The target is the UPF0102 protein AXF11_02725, and the binder is a nanobody. The site is one face of a helix, along with the strands and loops beside it.

Target sequence: MGKLRNNREIGFKYEEIAKKYLILRGLTYVESNFSSRYGEIDLIFKDVKNGEMLVFVEVKYRKNDFFGKAIEMVTKEKQNKILATSQVYILKNKWNSGIRYDIIGIDSFSNNIRWIKNAF

Starting nanobody: EVQLLESGGGEVQPGGSLRLSCAASGFTFGSALMSWYRQAPGKQREWVSTIGFDGETADAESVKGRFTISRDNAKNTLYLQMSSLRAEDTAVYYCAKRDLPGAPGSSSRLSWGQGTLVTVKP

Computed backbone of the complex, before any changes:
Amino acid sequence: MGKLRNNREIGFKYEEIAKKYLILRGLTYVESNFSSRYGEIDLIFKDVKNGEMLVFVEVKYRKNDFFGKAIEMVTKEKQNKILATSQVYILKNKWNSGIRYDIIGIDSFSNNIRWIKNAF
Amino acid sequence: EVQLLESGGGEVQPGGSLRLSCAASGFTFGSALMSWYRQAPGKQREWVSTIGFDGETADAESVKGRFTISRDNAKNTLYLQMSSLRAEDTAVYYCAKRDLPGAPGSSSRLSWGQGTLVTVKP
């Protein structure tokens, strides 16, 4: 039995890395791992500097993200699940201000981070 | 290219009913989060009701139980059934579509219709 025994434990590591990165860059943390029957959203933040935006974040990690193609790692199918799940969140929280969808890509070898705003 | 055209406004007595419609084009209606907003004279535009792609809804407290949002995806039409109308419901009512960013660097909050006036006589 290894120390990081399943994909969920590895995912939490990179979600925490992404969370700290985004907090340091001025986003206000809201919550992690919001689930619906349609899918899951890794991280939710607010960007209060520019008219109060709700920011839904997908965290992707892989070895040698050499070309920085994090958006290509999020398939149309996954995008649709995120969009559907975000609608559940918006309705539940009665959110009526701006929204956006960001991707954090992490090279698991180097821990280099790429933040793609308005990714989809 | 997004077009939202409201209709169904008019004058009504207190306690009366109206049904507003919003004809939509220029986007995939069935996937969109759609809302009604209103603006009374001299007031800021306020949220009224929202319906998701799957038919789940949320209502502002001031209209809960009196207004019902619905959608007909085959007709690309959003509705607001208003009942038990009160003088404070007098406003221009707007159909709104939540814009999702289509490309990196673009963003918007809502696309708006032209509005339809609802007047509840005192």

Numbering is sequential along each chain and follows no antibody scheme. All interfaces here are generated by a model, and the effects on binding are predicted from them rather than measured.

At the start, nanobody Leu33, Thr50 and Phe53 lie against the target helix, covering its Ala84, Gln87, Ile90 and Leu91, while CDR3 reaches target Ile99 and Tyr101. Each mutant is made from and compared with the working design, meaning the best nanobody so far.

## Mutant 1: Asp59Tyr

Asp59Tyr is a large predicted loss. Asp59 in CDR2 only grazes target Lys94, yet with tyrosine the model cannot place the nanobody reliably. So faint a contact does not explain the result.

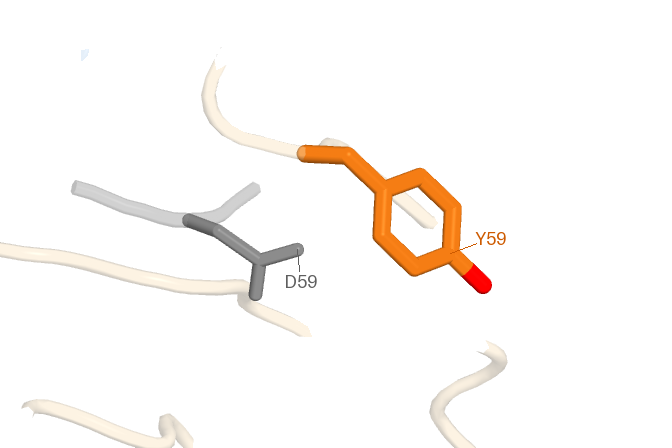
Asp59Tyr, with the old side chain gray and the new one orange; target residues, blue in the close-ups, are too distant to appear here. Dashes in these pictures mark polar contacts in a single prediction; the text follows the consensus of the predictions, so the two can differ.

## Mutant 2: Arg98Phe

Arg98Phe is a far poorer predicted binder. Arg98 in CDR3 hydrogen-bonds to the backbone of target Ser97 and rests against target Ile99. A phenyl ring cannot donate that bond, which may be why no convincing complex emerges.

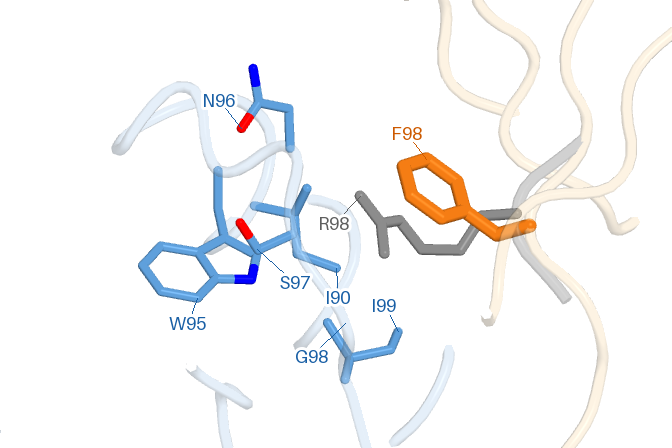
Arg98Phe laid onto the working design's pose, near target Trp95, Ser97 and Ile99.

## Mutant 3: Leu33Phe + Arg98Met

Leu33Phe + Arg98Met is much less likely to bind, by the model, and its placement is uncertain. Leu33 in CDR1 sits against target Gln87 and Ile90, where a ring might be too bulky. Methionine keeps much of the reach of Arg98 but lacks its hydrogen-bond donors. Either edit could be responsible.

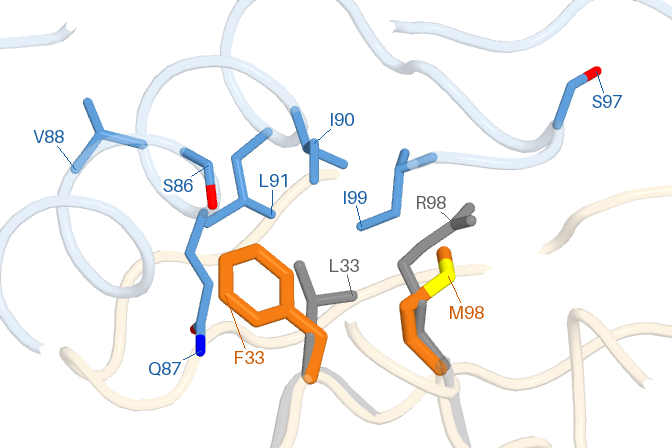
Leu33Phe + Arg98Met overlaid on the working design's pose, with target Gln87, Ile90, Ser97 and Ile99.

## Mutant 4: Arg98Thr + Leu110Tyr

Arg98Thr + Leu110Tyr is predicted to be severely damaging, leaving no dependable structure. Threonine is probably too short to reach the target backbone as arginine does. Leu110, also in CDR3, only brushes target Asn96, and its share of the loss is unknown.

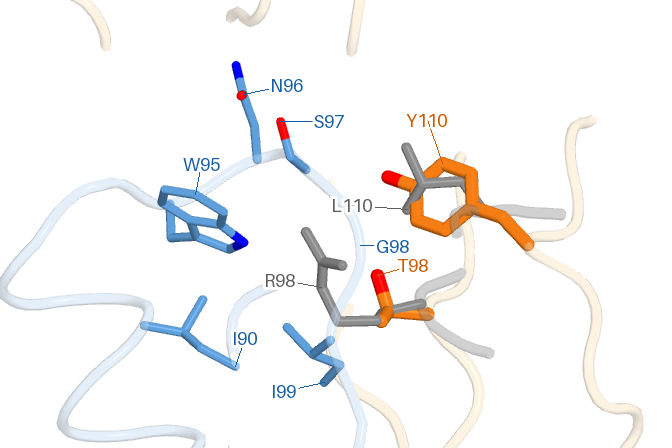
Arg98Thr + Leu110Tyr laid onto the working design's pose, beside target Asn96, Ser97 and Ile99.

## Mutant 5: Arg109Lys

Arg109Lys gives a large predicted loss. Arg109 in CDR3 has only marginal contact with target Gly98, and lysine preserves the charge, but the nanobody no longer settles into a clear position. The contacts offer no explanation.

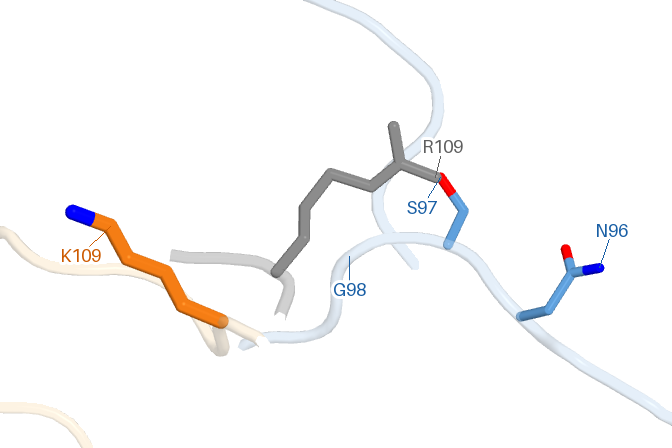
Arg109Lys near target Asn96, Ser97 and Gly98.

## Mutant 6: Leu33Val

Leu33Val makes a much poorer predicted binder, with no well-defined complex. Valine is still hydrophobic, but it is shorter and branches closer to the backbone, so it may fail to reach target Gln87 and Ile90 as leucine does.

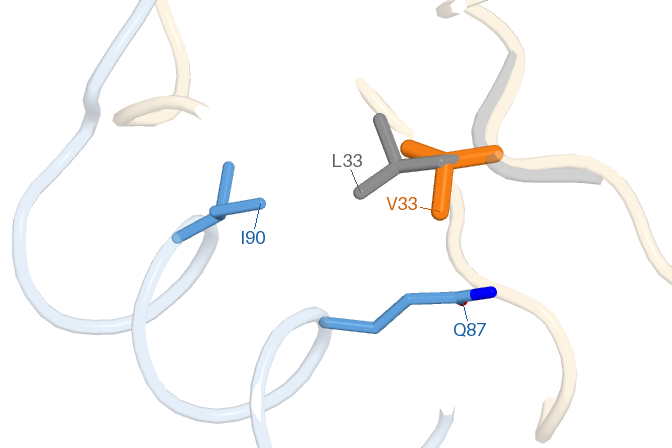
Leu33Val overlaid on the working design's pose, facing target Gln87 and Ile90.

## Mutant 7: Gly52Ser + Arg98Phe

Gly52Ser + Arg98Phe is a predicted loss. Phe98 keeps the contact with target Ile99 but gives up the bond to target Ser97. In CDR2, Ser52 packs against target Gln87 and Leu91, which glycine hardly reaches. The loss is milder than with Arg98Phe alone, suggesting that the serine partly compensates.

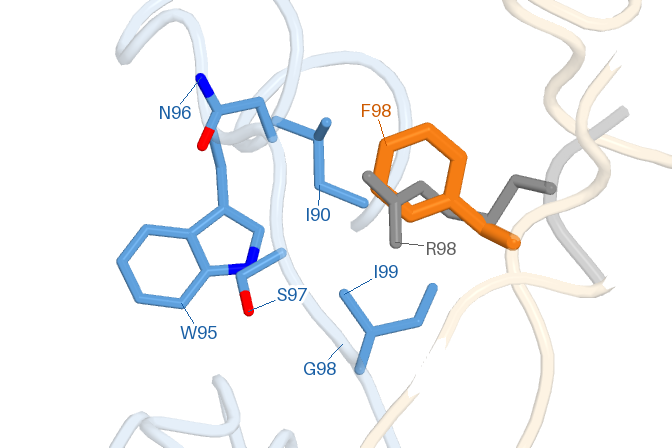
The Arg98Phe edit among target Ile90, Trp95, Ser97 and Ile99.

## Mutant 8: Ala32Ser + Arg98Phe

With Ala32Ser + Arg98Phe, the nanobody is far less likely to bind, by the model. Ala32 in CDR1 just skims target Gln87. As with Arg98Phe alone, no reliable complex forms, so serine here brings no evident rescue.

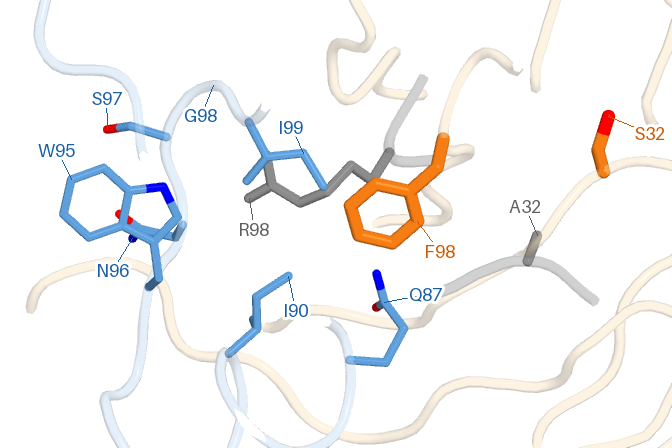
Ala32Ser + Arg98Phe with target Gln87, Ile90, Ser97 and Ile99.

## Mutant 9: Phe53Asn + Ser107Ile

Phe53Asn + Ser107Ile is predicted to be very damaging, and the binding mode is unresolved. Phe53 in CDR2 contacts target Tyr38, Ala84 and Gln87, and its backbone hydrogen-bonds to that glutamine. Ser107 in CDR3 scarcely meets target Asn118. Losing the ring is the likelier cause, though the pair cannot establish that.

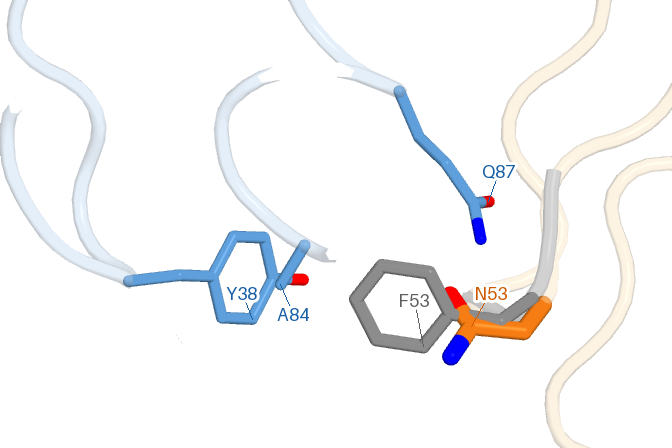
The Phe53Asn edit laid onto the working design's pose, with target Tyr38, Ala84 and Gln87.

## Mutant 10: Glu56Tyr + Arg98Phe

Glu56Tyr + Arg98Phe is a far poorer predicted binder that the model cannot position with confidence. Glu56 in CDR2 lies at the fringe of target Leu91. Arg98Phe alone does similar harm, so this says little about the tyrosine. The starting nanobody remains the working design.

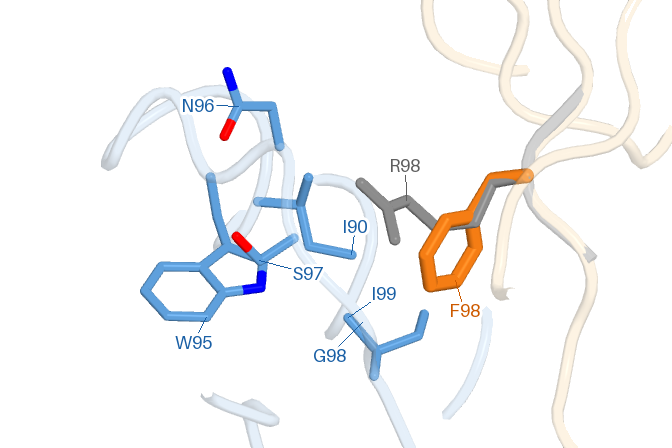
The Arg98Phe edit overlaid on the working design's pose, near target Asn96, Ser97 and Ile99.

## Mutant 11: Asp99Tyr + Pro101His

Asp99Tyr + Pro101His is a predicted gain, and both CDR3 edits enter the working design. Neither aspartate nor tyrosine at nanobody position 99 holds a consistent target contact. Pro101 rests on target Tyr101, whereas His101 only brushes target Phe120. These contacts do not account for the gain, and neither edit can be credited alone.

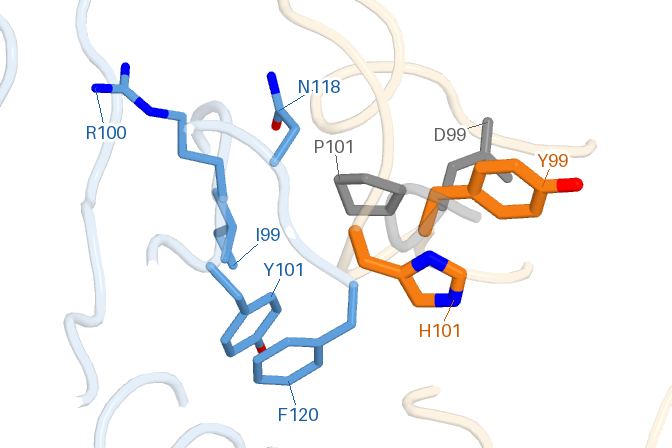
Asp99Tyr + Pro101His near target Ile99, Tyr101 and Phe120.

## Mutant 12: Phe53Trp

Phe53Trp is a poorer predicted binder. Tryptophan retains the contacts with target Ala84 and Gln87 but loses target Tyr38. Nanobody Asp54 also stops packing against that tyrosine, and the backbone of nanobody Ser31 loses its bond to target Gln87.

New hydrogen bonds join Asp54 to target Gln87 and Arg98 to the backbone of target Asn96, and Ser107 meets target Met53. The larger ring seems to disturb more than these additions repay.

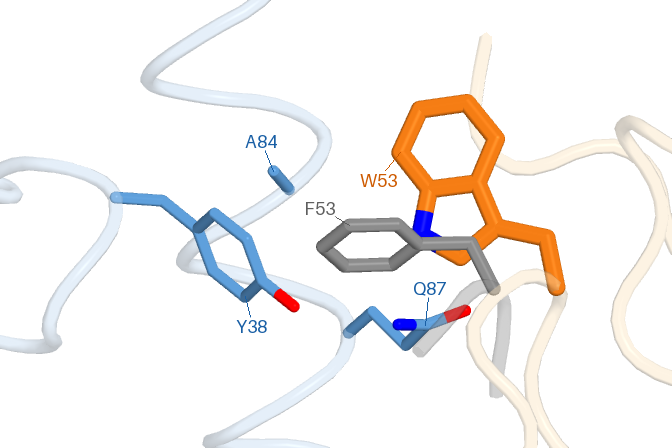
Phe53Trp beside target Tyr38, Ala84 and Gln87.

## Mutant 13: Ala58Trp

Ala58Trp brings a large predicted loss and no trustworthy structure. Ala58 in CDR2 lightly touches target Leu91 and Lys94, and there may simply be no room for an indole ring.

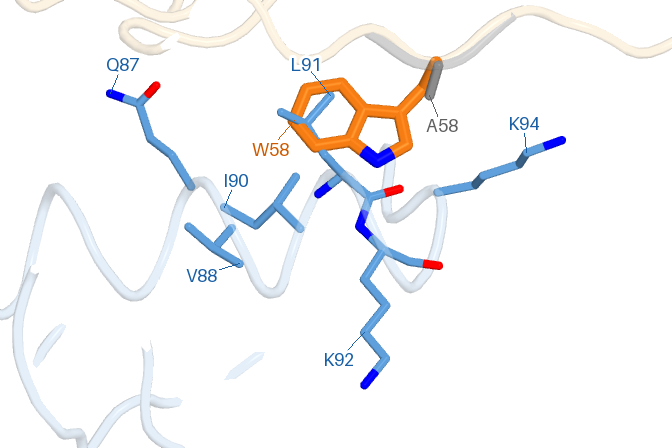
Ala58Trp laid onto the working design's pose, near target Ile90, Leu91 and Lys94.

## Mutant 14: Phe53Leu

Phe53Leu leaves the nanobody much less likely to bind, by the model, with no settled orientation. Hydrophobicity alone appears insufficient between target Tyr38, Ala84 and Gln87. Taken with the tryptophan result, this suggests a need for a flat ring of phenylalanine's size.

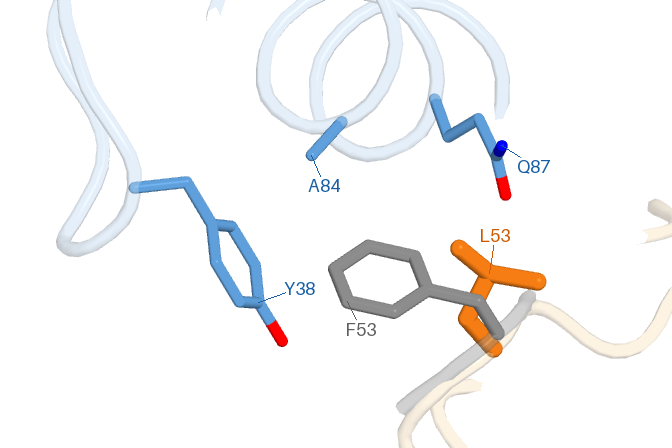
Phe53Leu with target Tyr38, Ala84 and Gln87.

## Mutant 15: Ala58Gly

Ala58Gly is predicted to be damaging. Glycine still grazes target Leu91 but loses touch with target Lys94, which now forms a salt bridge with nanobody Glu61. Since both enlarging and removing the side chain hurt, alanine may suit a tight space while keeping the backbone steadier than glycine does.

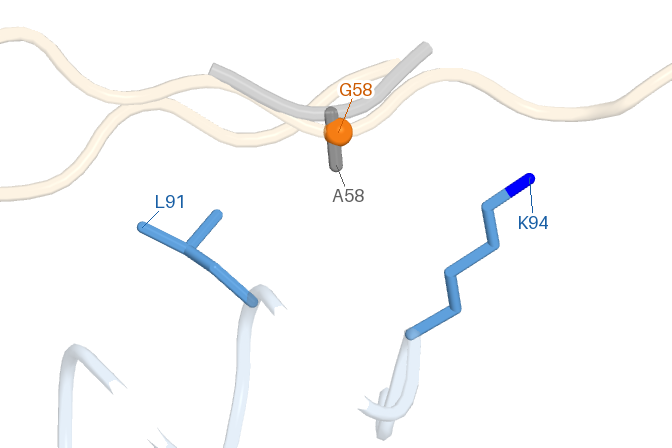
Ala58Gly next to target Leu91 and Lys94.

## Mutant 16: Leu33Ile + Asp54Tyr

Leu33Ile + Asp54Tyr is a much poorer predicted binder. In the working design, Leu33 reaches target Gln87, Ile90 and Leu91, and isoleucine keeps only the first two. In CDR2, Tyr54 lies against target Tyr38 and Ala84 but lacks aspartate's hydrogen bond to Tyr38.

Nanobody Glu56 gains a salt bridge to target Arg37 and a hydrogen bond to target Tyr38. However, nanobody Ser31, Trp47 and Phe53 lose interactions with target Gln87, Asn96 and Tyr38, respectively. The disruption cannot be assigned to one edit.

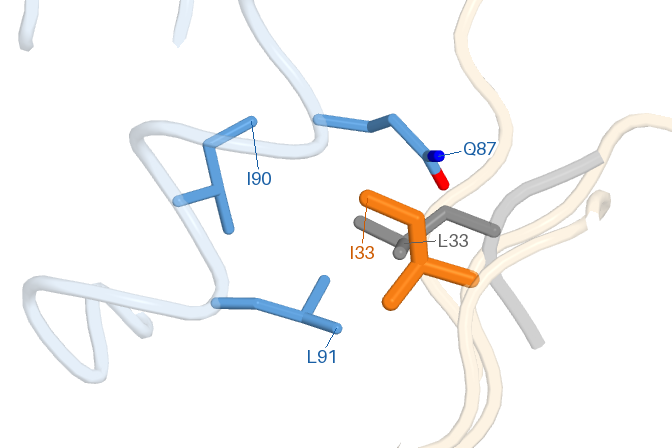
The Leu33Ile edit facing target Gln87, Ile90 and Leu91.

## Mutant 17: Gly52Ser

Gly52Ser is predicted to be advantageous and joins the working design. Where glycine only skims target Gln87 and Leu91, serine packs against Leu91. The nanobody also shifts, bringing its Tyr99 onto target Tyr101. The gain may come from filling a small gap over the helix, from the new aromatic contact, or from both.

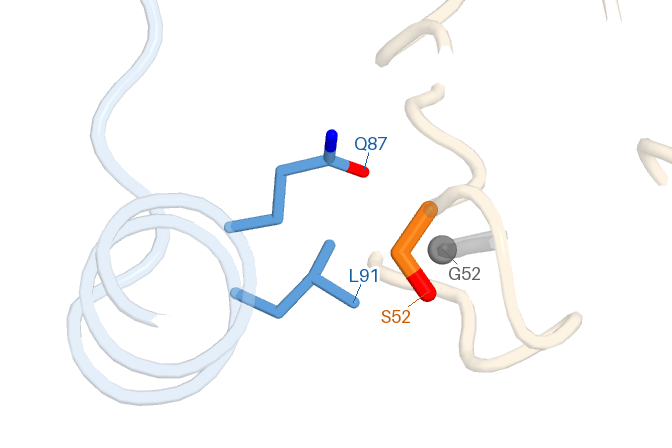
Gly52Ser beside target Gln87 and Leu91.

## What the target wants

The best design carries Gly52Ser + Asp99Tyr + Pro101His. It is a far better predicted binder than the start, though confidence in its modelled interface is moderate.

Final nanobody: EVQLLESGGGEVQPGGSLRLSCAASGFTFGSALMSWYRQAPGKQREWVSTISFDGETADAESVKGRFTISRDNAKNTLYLQMSSLRAEDTAVYYCAKRYLHGAPGSSSRLSWGQGTLVTVKP

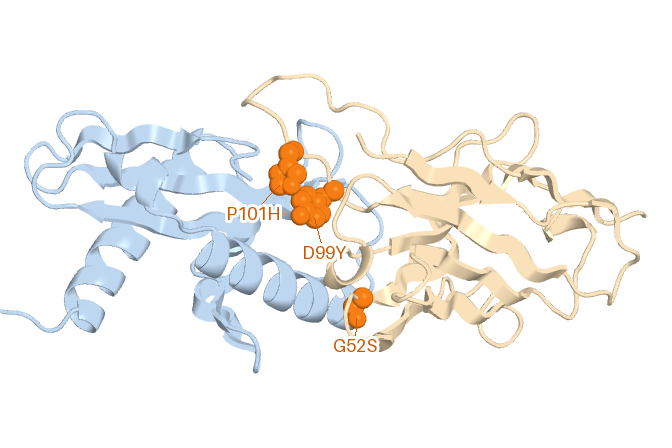
The whole final complex, with the target pale blue, the nanobody pale orange and the side chains from Gly52Ser + Asp99Tyr + Pro101His as orange spheres.

Along the helix, the predictions favor closely fitted side chains: leucine at nanobody position 33 against target Gln87 and Ile90, serine at 52 against target Leu91, phenylalanine at 53 spanning target Tyr38, Ala84 and Gln87, and alanine at 58. Nanobody Asp54 adds a hydrogen bond to target Tyr38. Nanobody Ser31, Tyr37, Trp47 and Thr50 also make contacts, but alternatives there are untested.

In CDR3, they favor arginine at 98, which in the final model bonds to the backbone of target Trp95 and Ser97. Nanobody Tyr99 and His101 are favored as a pair, with the tyrosine on target Leu83 and Tyr101, and the histidine against target Phe120 and bonded to its backbone.

The predictions argue against replacing Arg98 with an uncharged residue, shortening Leu33, or changing the size of Phe53 or Ala58. Nanobody Asp59 and Arg109 are also best kept, since the one substitution tried at each is a large predicted loss despite how little they touch the target.